# Mutating a nanobody against 5-hydroxyisourate hydrolase

The target, 5-hydroxyisourate hydrolase: MSTLSTHVLDAVSGNPATGMRVEVQSRSQTGADPQTVGSGTTNDDGRVAELVPEGLAPGDYRIVFATGEWFAAQGVTGFYPEVAITFTVDEERHYHVPVLLSPFAFSTYRGS

The starting nanobody: EVQLVESGGGLVQAGGSLRLSCVASGIILEGHFLAWYRQPPGNERDWVATIVEGMTEYADSVKGRFTVSRDNAKNTLYLQMNSLEPEDTATYYCWDRDADIWGQGTLVTVSS

Folding the sequences together gives this model.
């Protein structure tokens, strides 16, 4: 079983994105609704260390960041009501899927 | 002494290019959240670009023209500026969020 973490940083200010809701969903092969397999809220450092405490089996997953409500709480107009990143788990390891966020752009990569 | 020192500024014609350097001493830049800001004459300091881990982000006004990078062996942060416009005229500052230090700034003047 694999593990998953994230870290969200505000590119403009350098501050961690504290209090952001994050959800992890499995993908269905039949087109049925996605199933939530984990969730968390970013801490004071902008992190969720263990998004799926029960672990991830091999497969495709989607991590969804509630960026719209976070921007609204900051009084900032942003482009992203949410940011959703689909990724593949195909090895038993720790996966780190961070986000560097600005109002009109974001970046991510597979970390460790 | 811990410090950041910018260099590479100067006078350049519109459409030209410059590369700014930000050399750190007394700290190691690798792994840090690093950013460039600029202050146009008579205006507030504006965010330009951020690099942290494997991620970069840019202000809309410079996207596609500017590239931020880091050379860990030289402990140096760079800003490559291409297709310069008169509106890019400013004093450019580098910032290390983790150490909470700023450079002294380097002036870039873009003539029409």
């Amino acid at each position: 079983m694999s593990t998953l973490s994230t870290h969200v940083l505000d590119a403009v200010s350098g501050n961690p994105a504290t209090g952001m809701r994050v959800e992890v969903q499995s993908r269905s092969q039949t087109g049925a609704d996605p199933q939530t397999v984990g969730s968390g809220t970013t801490n004071d450092d902008g992190r969720v260390a263990e998004l799926v405490p029960e672990g991830l089996a091999p497969g495709d997953y989607r991590i969804v960041f509630a960026t719209g409500e976070w921007f609204a709480a900051q009084g900032v107009t942003g482009f992203y009501p949410e940011v959703a990143i689909t990724f593949t788990v195909d090895e038993e390891r720790h996966y780190h899927v961070p986000v560097l966020l600005s109002p009109f752009a974001f970046s991510t990569y597979r970390g460790s | 002494e811990v410090q950041l020192v910018e260099s590479g500024g100067g006078l350049v014609q519109a459409g030209g290019s410059l590369r700014l350097s930000c050399v750190a001493s007394g700290i190691i830049l690798e792994g840090h959240f690093l950013a460039w800001y600029r202050q146009p004459p008579g205006n507030e300091r504006d965010w330009v670009a951020t690099i942290v881990e494997g991620m970069t982000e840019y202000a809309d006004s410079v996207k596609g023209r500017f590239t931020v990078s880091r050379d860990n062996a030289k402990n140096t942060l760079y800003l490559q500026m291409n297709s310069l416009e008169p509106e890019d005229t400013a004093t450019y500052y580098c910032w290390d969020r983790d150490a909470d230090i700023w450079g002294q700034g380097t002036l870039v003047t873009v003539s029409s």

The site on the target combines strand residues L9, V99, L100, S102 and A105 to S107 with loop residues A11 to P16, P98, F104, T108 and Y109. The nanobody meets it with all three CDRs and with framework residues Y37 and W47. Numbering runs sequentially along each chain, without an antibody numbering scheme.

None of these nanobodies has been made or assayed, so every structure and effect on binding is a prediction. Each mutant is built from and compared with the working design, the best so far, which at first is the starting sequence. All mutations are in the nanobody.

## F33L and R97Q

Q: What happens with F33L in CDR1 and R97Q in CDR3?

A: The calculation strongly disfavors the pair. F33 lies against target L9, A11 and G14, while R97 touches G14 and hydrogen-bonds to its backbone. The mutant has no reliable pose. Shorter glutamine may fail to reach that backbone, but the two effects cannot be separated here.

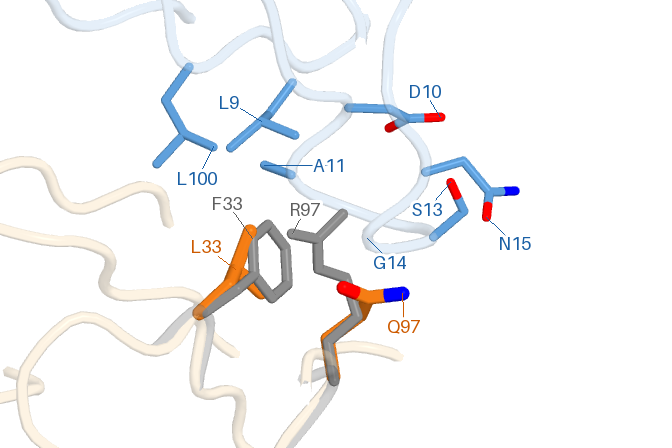
R97Q and F33L overlaid on the earlier pose near target L9, A11 and G14, with old side chains gray, new ones orange and target residues blue. Throughout, dashed lines are the polar contacts of just the one model drawn; the description keeps to bonds found in a majority of the models.

## T50R

Q: How does T50R in CDR2 fare?

A: It is strongly disfavored. T50 hydrogen-bonds to the backbone of target A11 and nestles against A11 and L100. With arginine, the complex cannot be modelled with confidence. A long, charged side chain probably has no room in this close, largely nonpolar spot.

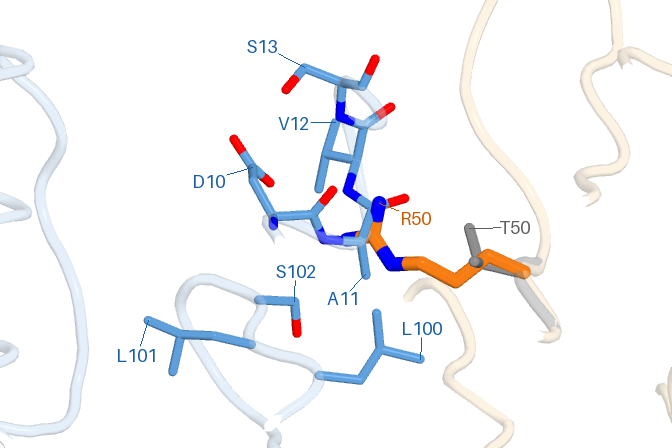
T50R overlaid on the earlier pose near target A11, V12 and L100.

## L34N and E57A

Q: What comes of L34N in CDR1 with E57A in CDR2?

A: The calculation is about indifferent, and the starting design stays. Position 34 has no steady target contact either way. E57 touches target A11, L100, A105 and F106 and hydrogen-bonds to the backbone of F106 and S107. Alanine keeps only the L100 contact, and nanobody T50 stops packing against A11. Losing so much at no net cost hints that glutamate pays a price for burying its charge, though L34N could be compensating.

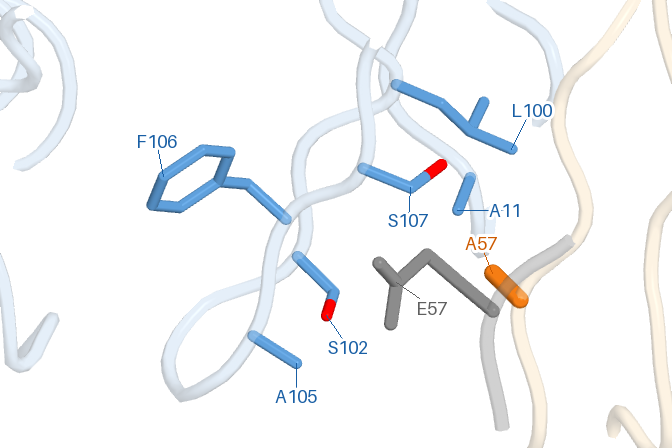
E57A with target A11, L100, A105, F106 and S107.

## E57Y and W95N

Q: Suppose E57Y is paired with W95N in CDR3?

A: This mutant is heavily disfavored and yields no trustworthy pose. Tyrosine may crowd the space E57 occupies between target A11, L100 and F106, while asparagine removes the broad ring that W95 rests on target G14. Either could be responsible.

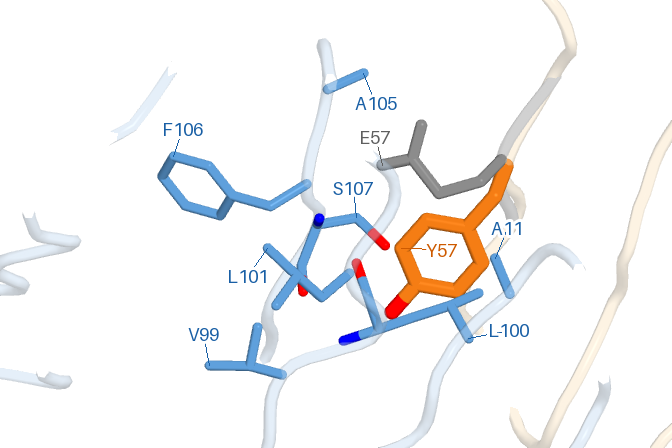
E57Y overlaid on the earlier pose near target A11, L100 and F106.

## V52D

Q: What does V52D do in CDR2?

A: The calculation disfavors it by a wide margin. V52 sits against target L9 and L100, and with aspartate no dependable pose emerges. The likely reason is that a carboxylate must shed water to approach these leucines, whose side chains offer no hydrogen bonds in return.

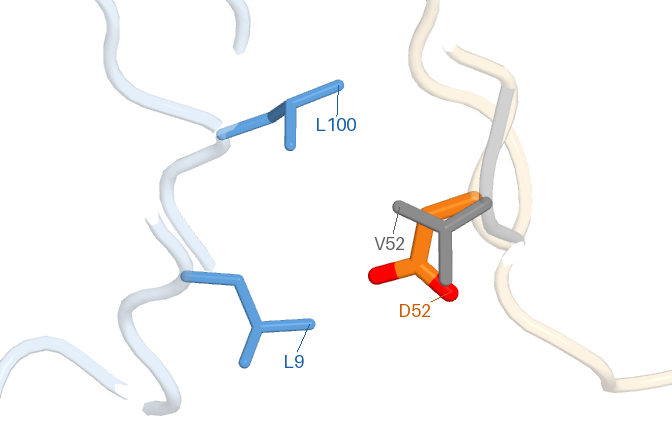
V52D with target L9 and L100.

## F33L and D98Q

Q: What if F33L comes with D98Q in CDR3?

A: The pair is favored, and both mutations enter the working design. L33 keeps phenylalanine's contacts with target L9 and G14 but gives up A11. Position 98 makes no lasting target contact as either residue. The contacts do not explain the gain. Since leucine is tolerated here, R97Q becomes the likelier culprit in the first mutant.

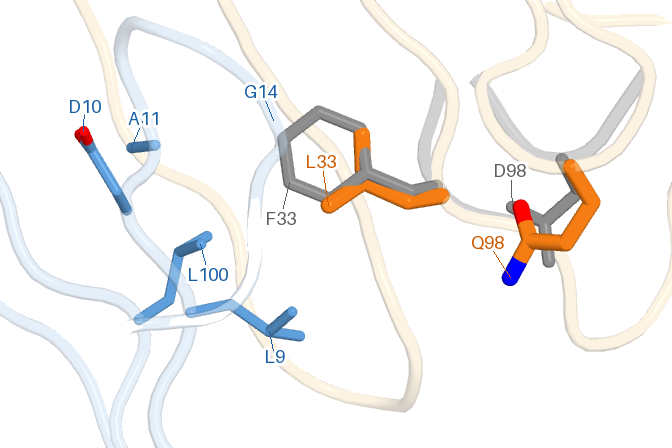
F33L and D98Q, with target L9, A11 and G14.

## L34N and E57V

Q: How do L34N and E57V fare together?

A: The calculation strongly favors them, and both are carried forward. V57 retains the packing against target A11, L100, A105 and F106, without glutamate's backbone hydrogen bonds. Elsewhere in the nanobody, W95 gains contact with target S13, and T56 loses its backbone hydrogen bond to target S107.

Valine plausibly covers this nonpolar patch better than alanine without burying a charge. N34 still has no steady target contact, but it could matter by shaping CDR1, so the credit belongs to the pair.

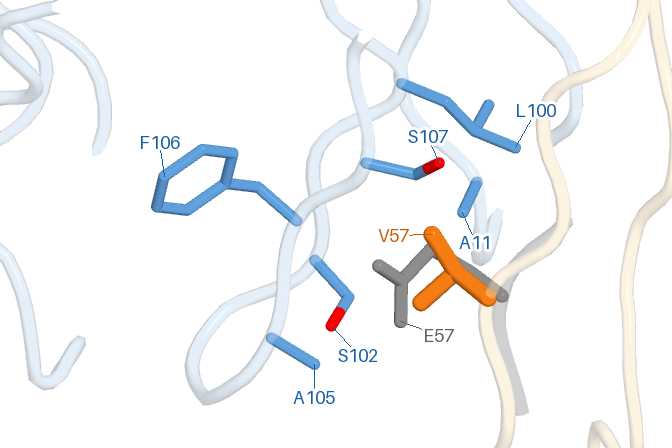
E57V with target A11, L100, A105, F106 and S107.

## T50I and V57T

Q: What follows from T50I and V57T, both in CDR2?

A: The combination is strongly disfavored, and its pose is uncertain. Isoleucine lacks the hydroxyl with which T50 can bond to the backbone of target A11. Threonine, meanwhile, brings a hydroxyl to where V57 meets target L100 and F106. Each swap may put the polar group where it is less useful, though neither is tested alone.

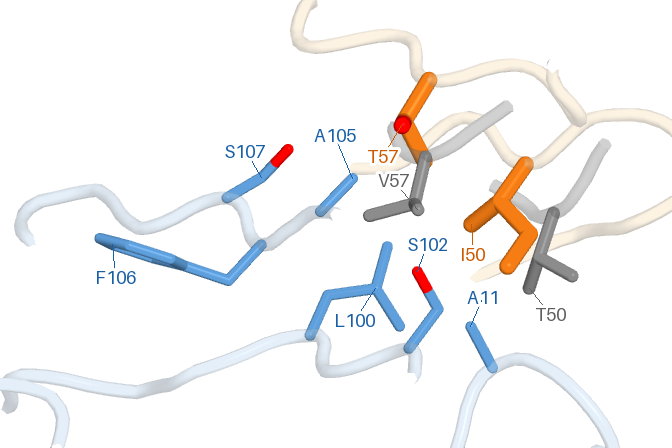
V57T and T50I with target A11, L100, A105 and F106.

## G54E

Q: What is the effect of G54E in CDR2?

A: It is favored by the calculation and joins the working design. Glycine only grazes target Y109, whereas glutamate settles against it, alongside nanobody E53 and M55. This lone mutation clearly accounts for the gain, perhaps because its methylene groups cover the tyrosine while its charge stays in water.

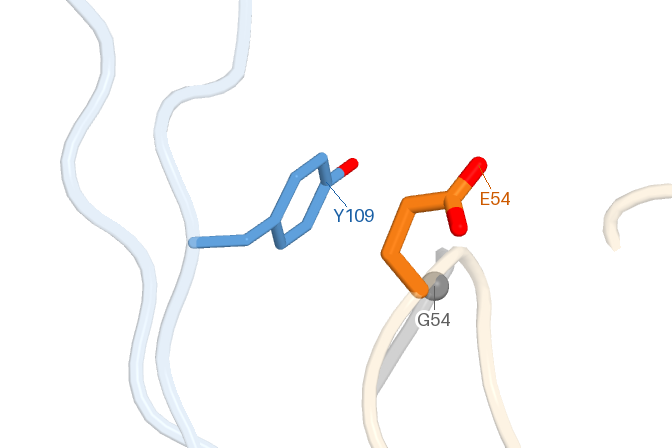
G54E with target Y109.

## M55Y

Q: And M55Y, next door?

A: Tyrosine is strongly disfavored. M55 reaches target P98, V99, L100, S107, T108 and Y109. Y55 holds on to P98, L100 and Y109 but loses the rest. Flexible methionine seems to follow the contours of this surface in a way that a rigid ring cannot.

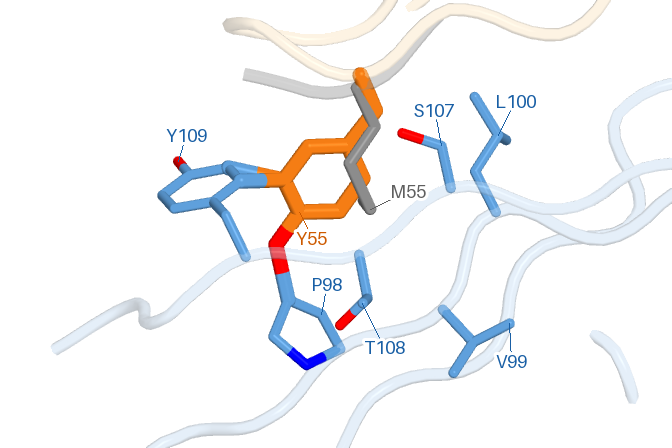
M55Y with target P98 to L100 and S107 to Y109.

## E53L and R97L

Q: What happens with E53L in CDR2 and R97L in CDR3?

A: The calculation weighs heavily against this mutant and finds no convincing pose. E53 touches and hydrogen-bonds to target Y109, and R97 does the same at target G14, bonding to its backbone. Leucine side chains can make neither bond, a plausible cause, although the share of each is unknown.

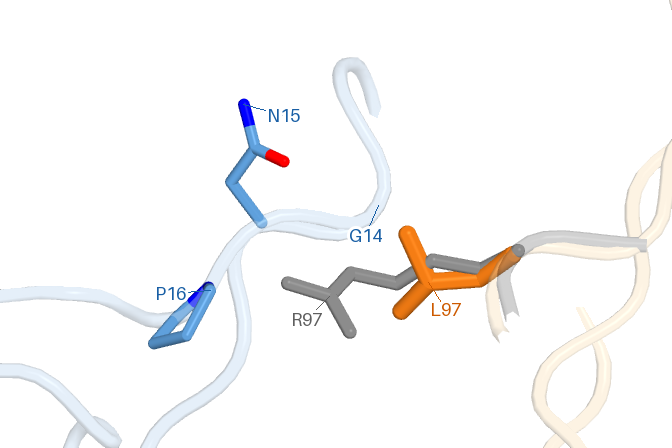
R97L overlaid on the earlier pose near target G14, N15 and P16.

## V57M and Y58R

Q: How does CDR2 take V57M with Y58R?

A: The pair is disfavored. M57 keeps valine's contacts and extends to target L101 and S102, while R58 loses tyrosine's faint touch on target A105. Nanobody W47 also parts from target S102, and W95 from S13. The longer methionine may nudge its neighbors out of place, but Y58R could contribute too.

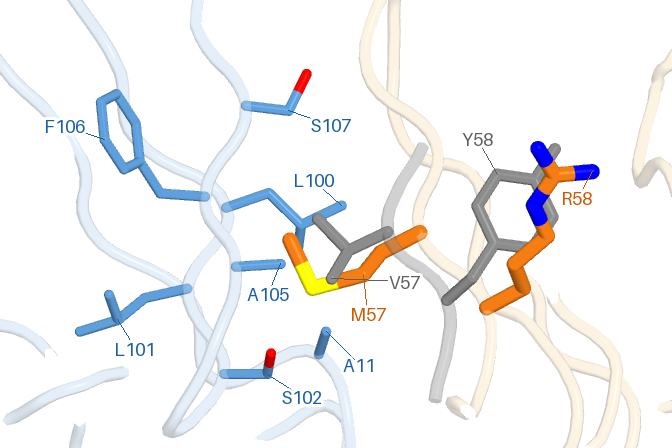
V57M and Y58R with target L100, L101, S102 and A105.

## L33F and V57A

Q: What about L33F together with V57A?

A: They are strongly disfavored by the calculation. F33 regains target A11, but A57 keeps only L100, losing A11, A105 and F106. Alanine roughly matches glutamate in the earlier mutant, yet probably covers too little to replace valine. Restoring phenylalanine may add to the cost.

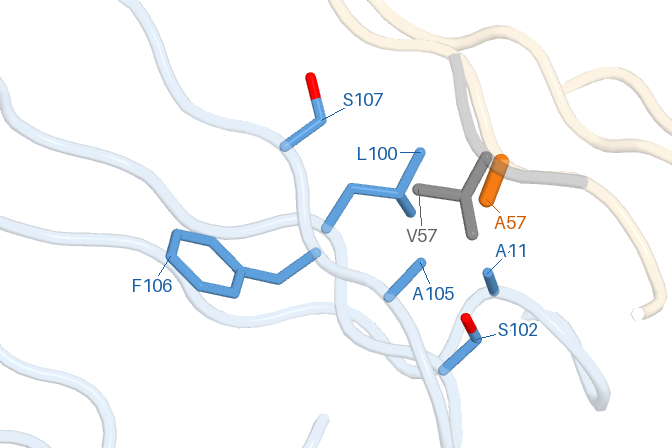
V57A with target A11, L100, A105 and F106.

## T50Y and R97I

Q: Where do T50Y and R97I lead?

A: The result is heavily disfavored, with no credible pose. Tyrosine has a hydroxyl, but probably holds it too far out to replace T50's bond to target A11, and its ring needs much more room. Isoleucine cannot reproduce R97's bond to target G14. Either change might suffice.

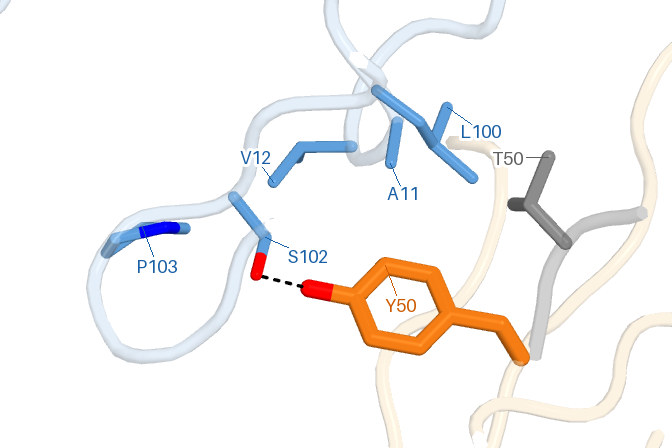
T50Y overlaid on the earlier pose near target A11, V12 and L100.

## T50S and T56A

Q: What do T50S and T56A do in CDR2?

A: The calculation disfavors them. S50 preserves the hydrogen bond and contact with target A11 but no longer reaches L100. Position 56 only brushes target L100 and S107, before and after. The contacts suggest that threonine's methyl group is missed at 50, though T56A might also affect the loop.

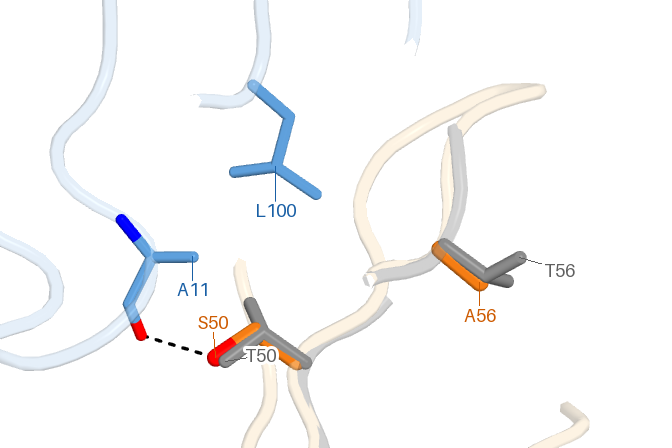
T50S and T56A with target A11 and L100.

## E54S and V57I

Q: How does the design respond to E54S and V57I?

A: This pair is strongly disfavored. S54 still lies against target Y109, and I57 adds target L101 and S102 to valine's contacts, so the contacts do not readily explain the drop. Isoleucine may overfill the space, as methionine might, or serine may cover Y109 less well than glutamate.

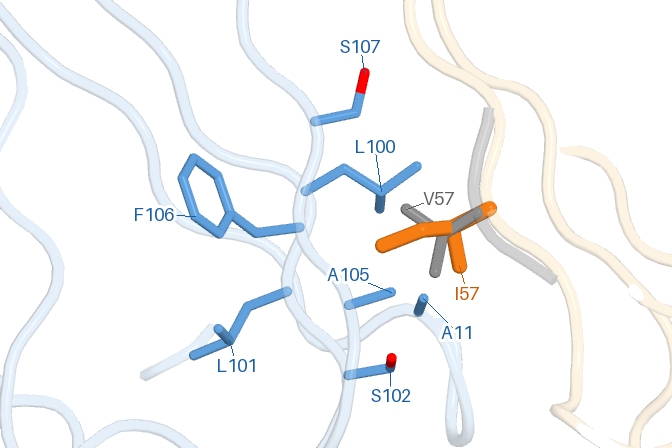
V57I with target A11, L100, L101, S102, A105 and F106.

## The resulting design

The best design overall is the working design reached with G54E: EVQLVESGGGLVQAGGSLRLSCVASGIILEGHLNAWYRQPPGNERDWVATIVEEMTVYADSVKGRFTVSRDNAKNTLYLQMNSLEPEDTATYYCWDRQADIWGQGTLVTVSS

It carries F33L, L34N, G54E, E57V and D98Q. The calculation strongly favors it over the start and models its interface with confidence.

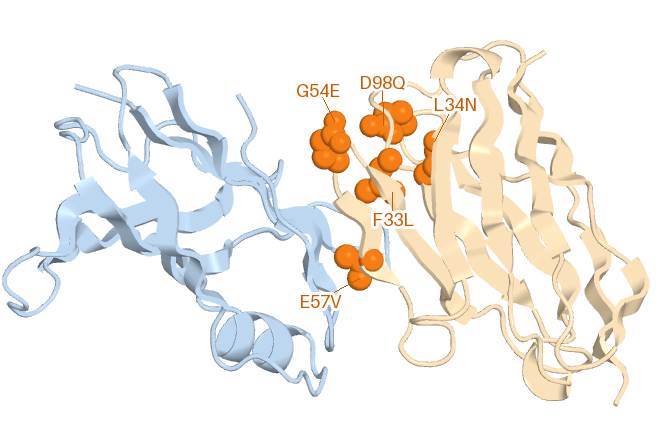
The whole final complex, with the target pale blue, the nanobody pale orange and side chains that differ from the start as orange spheres.

## What this target wants

The predictions favor a closely fitted, mostly nonpolar CDR2 surface around target L100. In the nanobody, that means threonine at 50, offering both a hydroxyl for target A11 and a methyl group, a small hydrophobe such as valine at 52, and flexible methionine at 55. Valine looks best at 57, although every change there comes with a second mutation.

Around this core, the predictions favor E53 and E54 against target Y109, and L33, W95 and R97 near target G14, with arginine bonding to its backbone. Of these, only position 54 is tested alone. Framework Y37 and W47 bond to the backbone of target V12 and A11, respectively, and are never varied. N34 and Q98 arrive in favored pairs with no evident role in contact.

The calculation argues against charge at 50 or 52, a ring at 55 and, less certainly, anything larger or smaller than valine at 57 or the loss of the hydrogen-bonding side chains at 53 and 97. Fit appears to matter more here than touching additional target residues.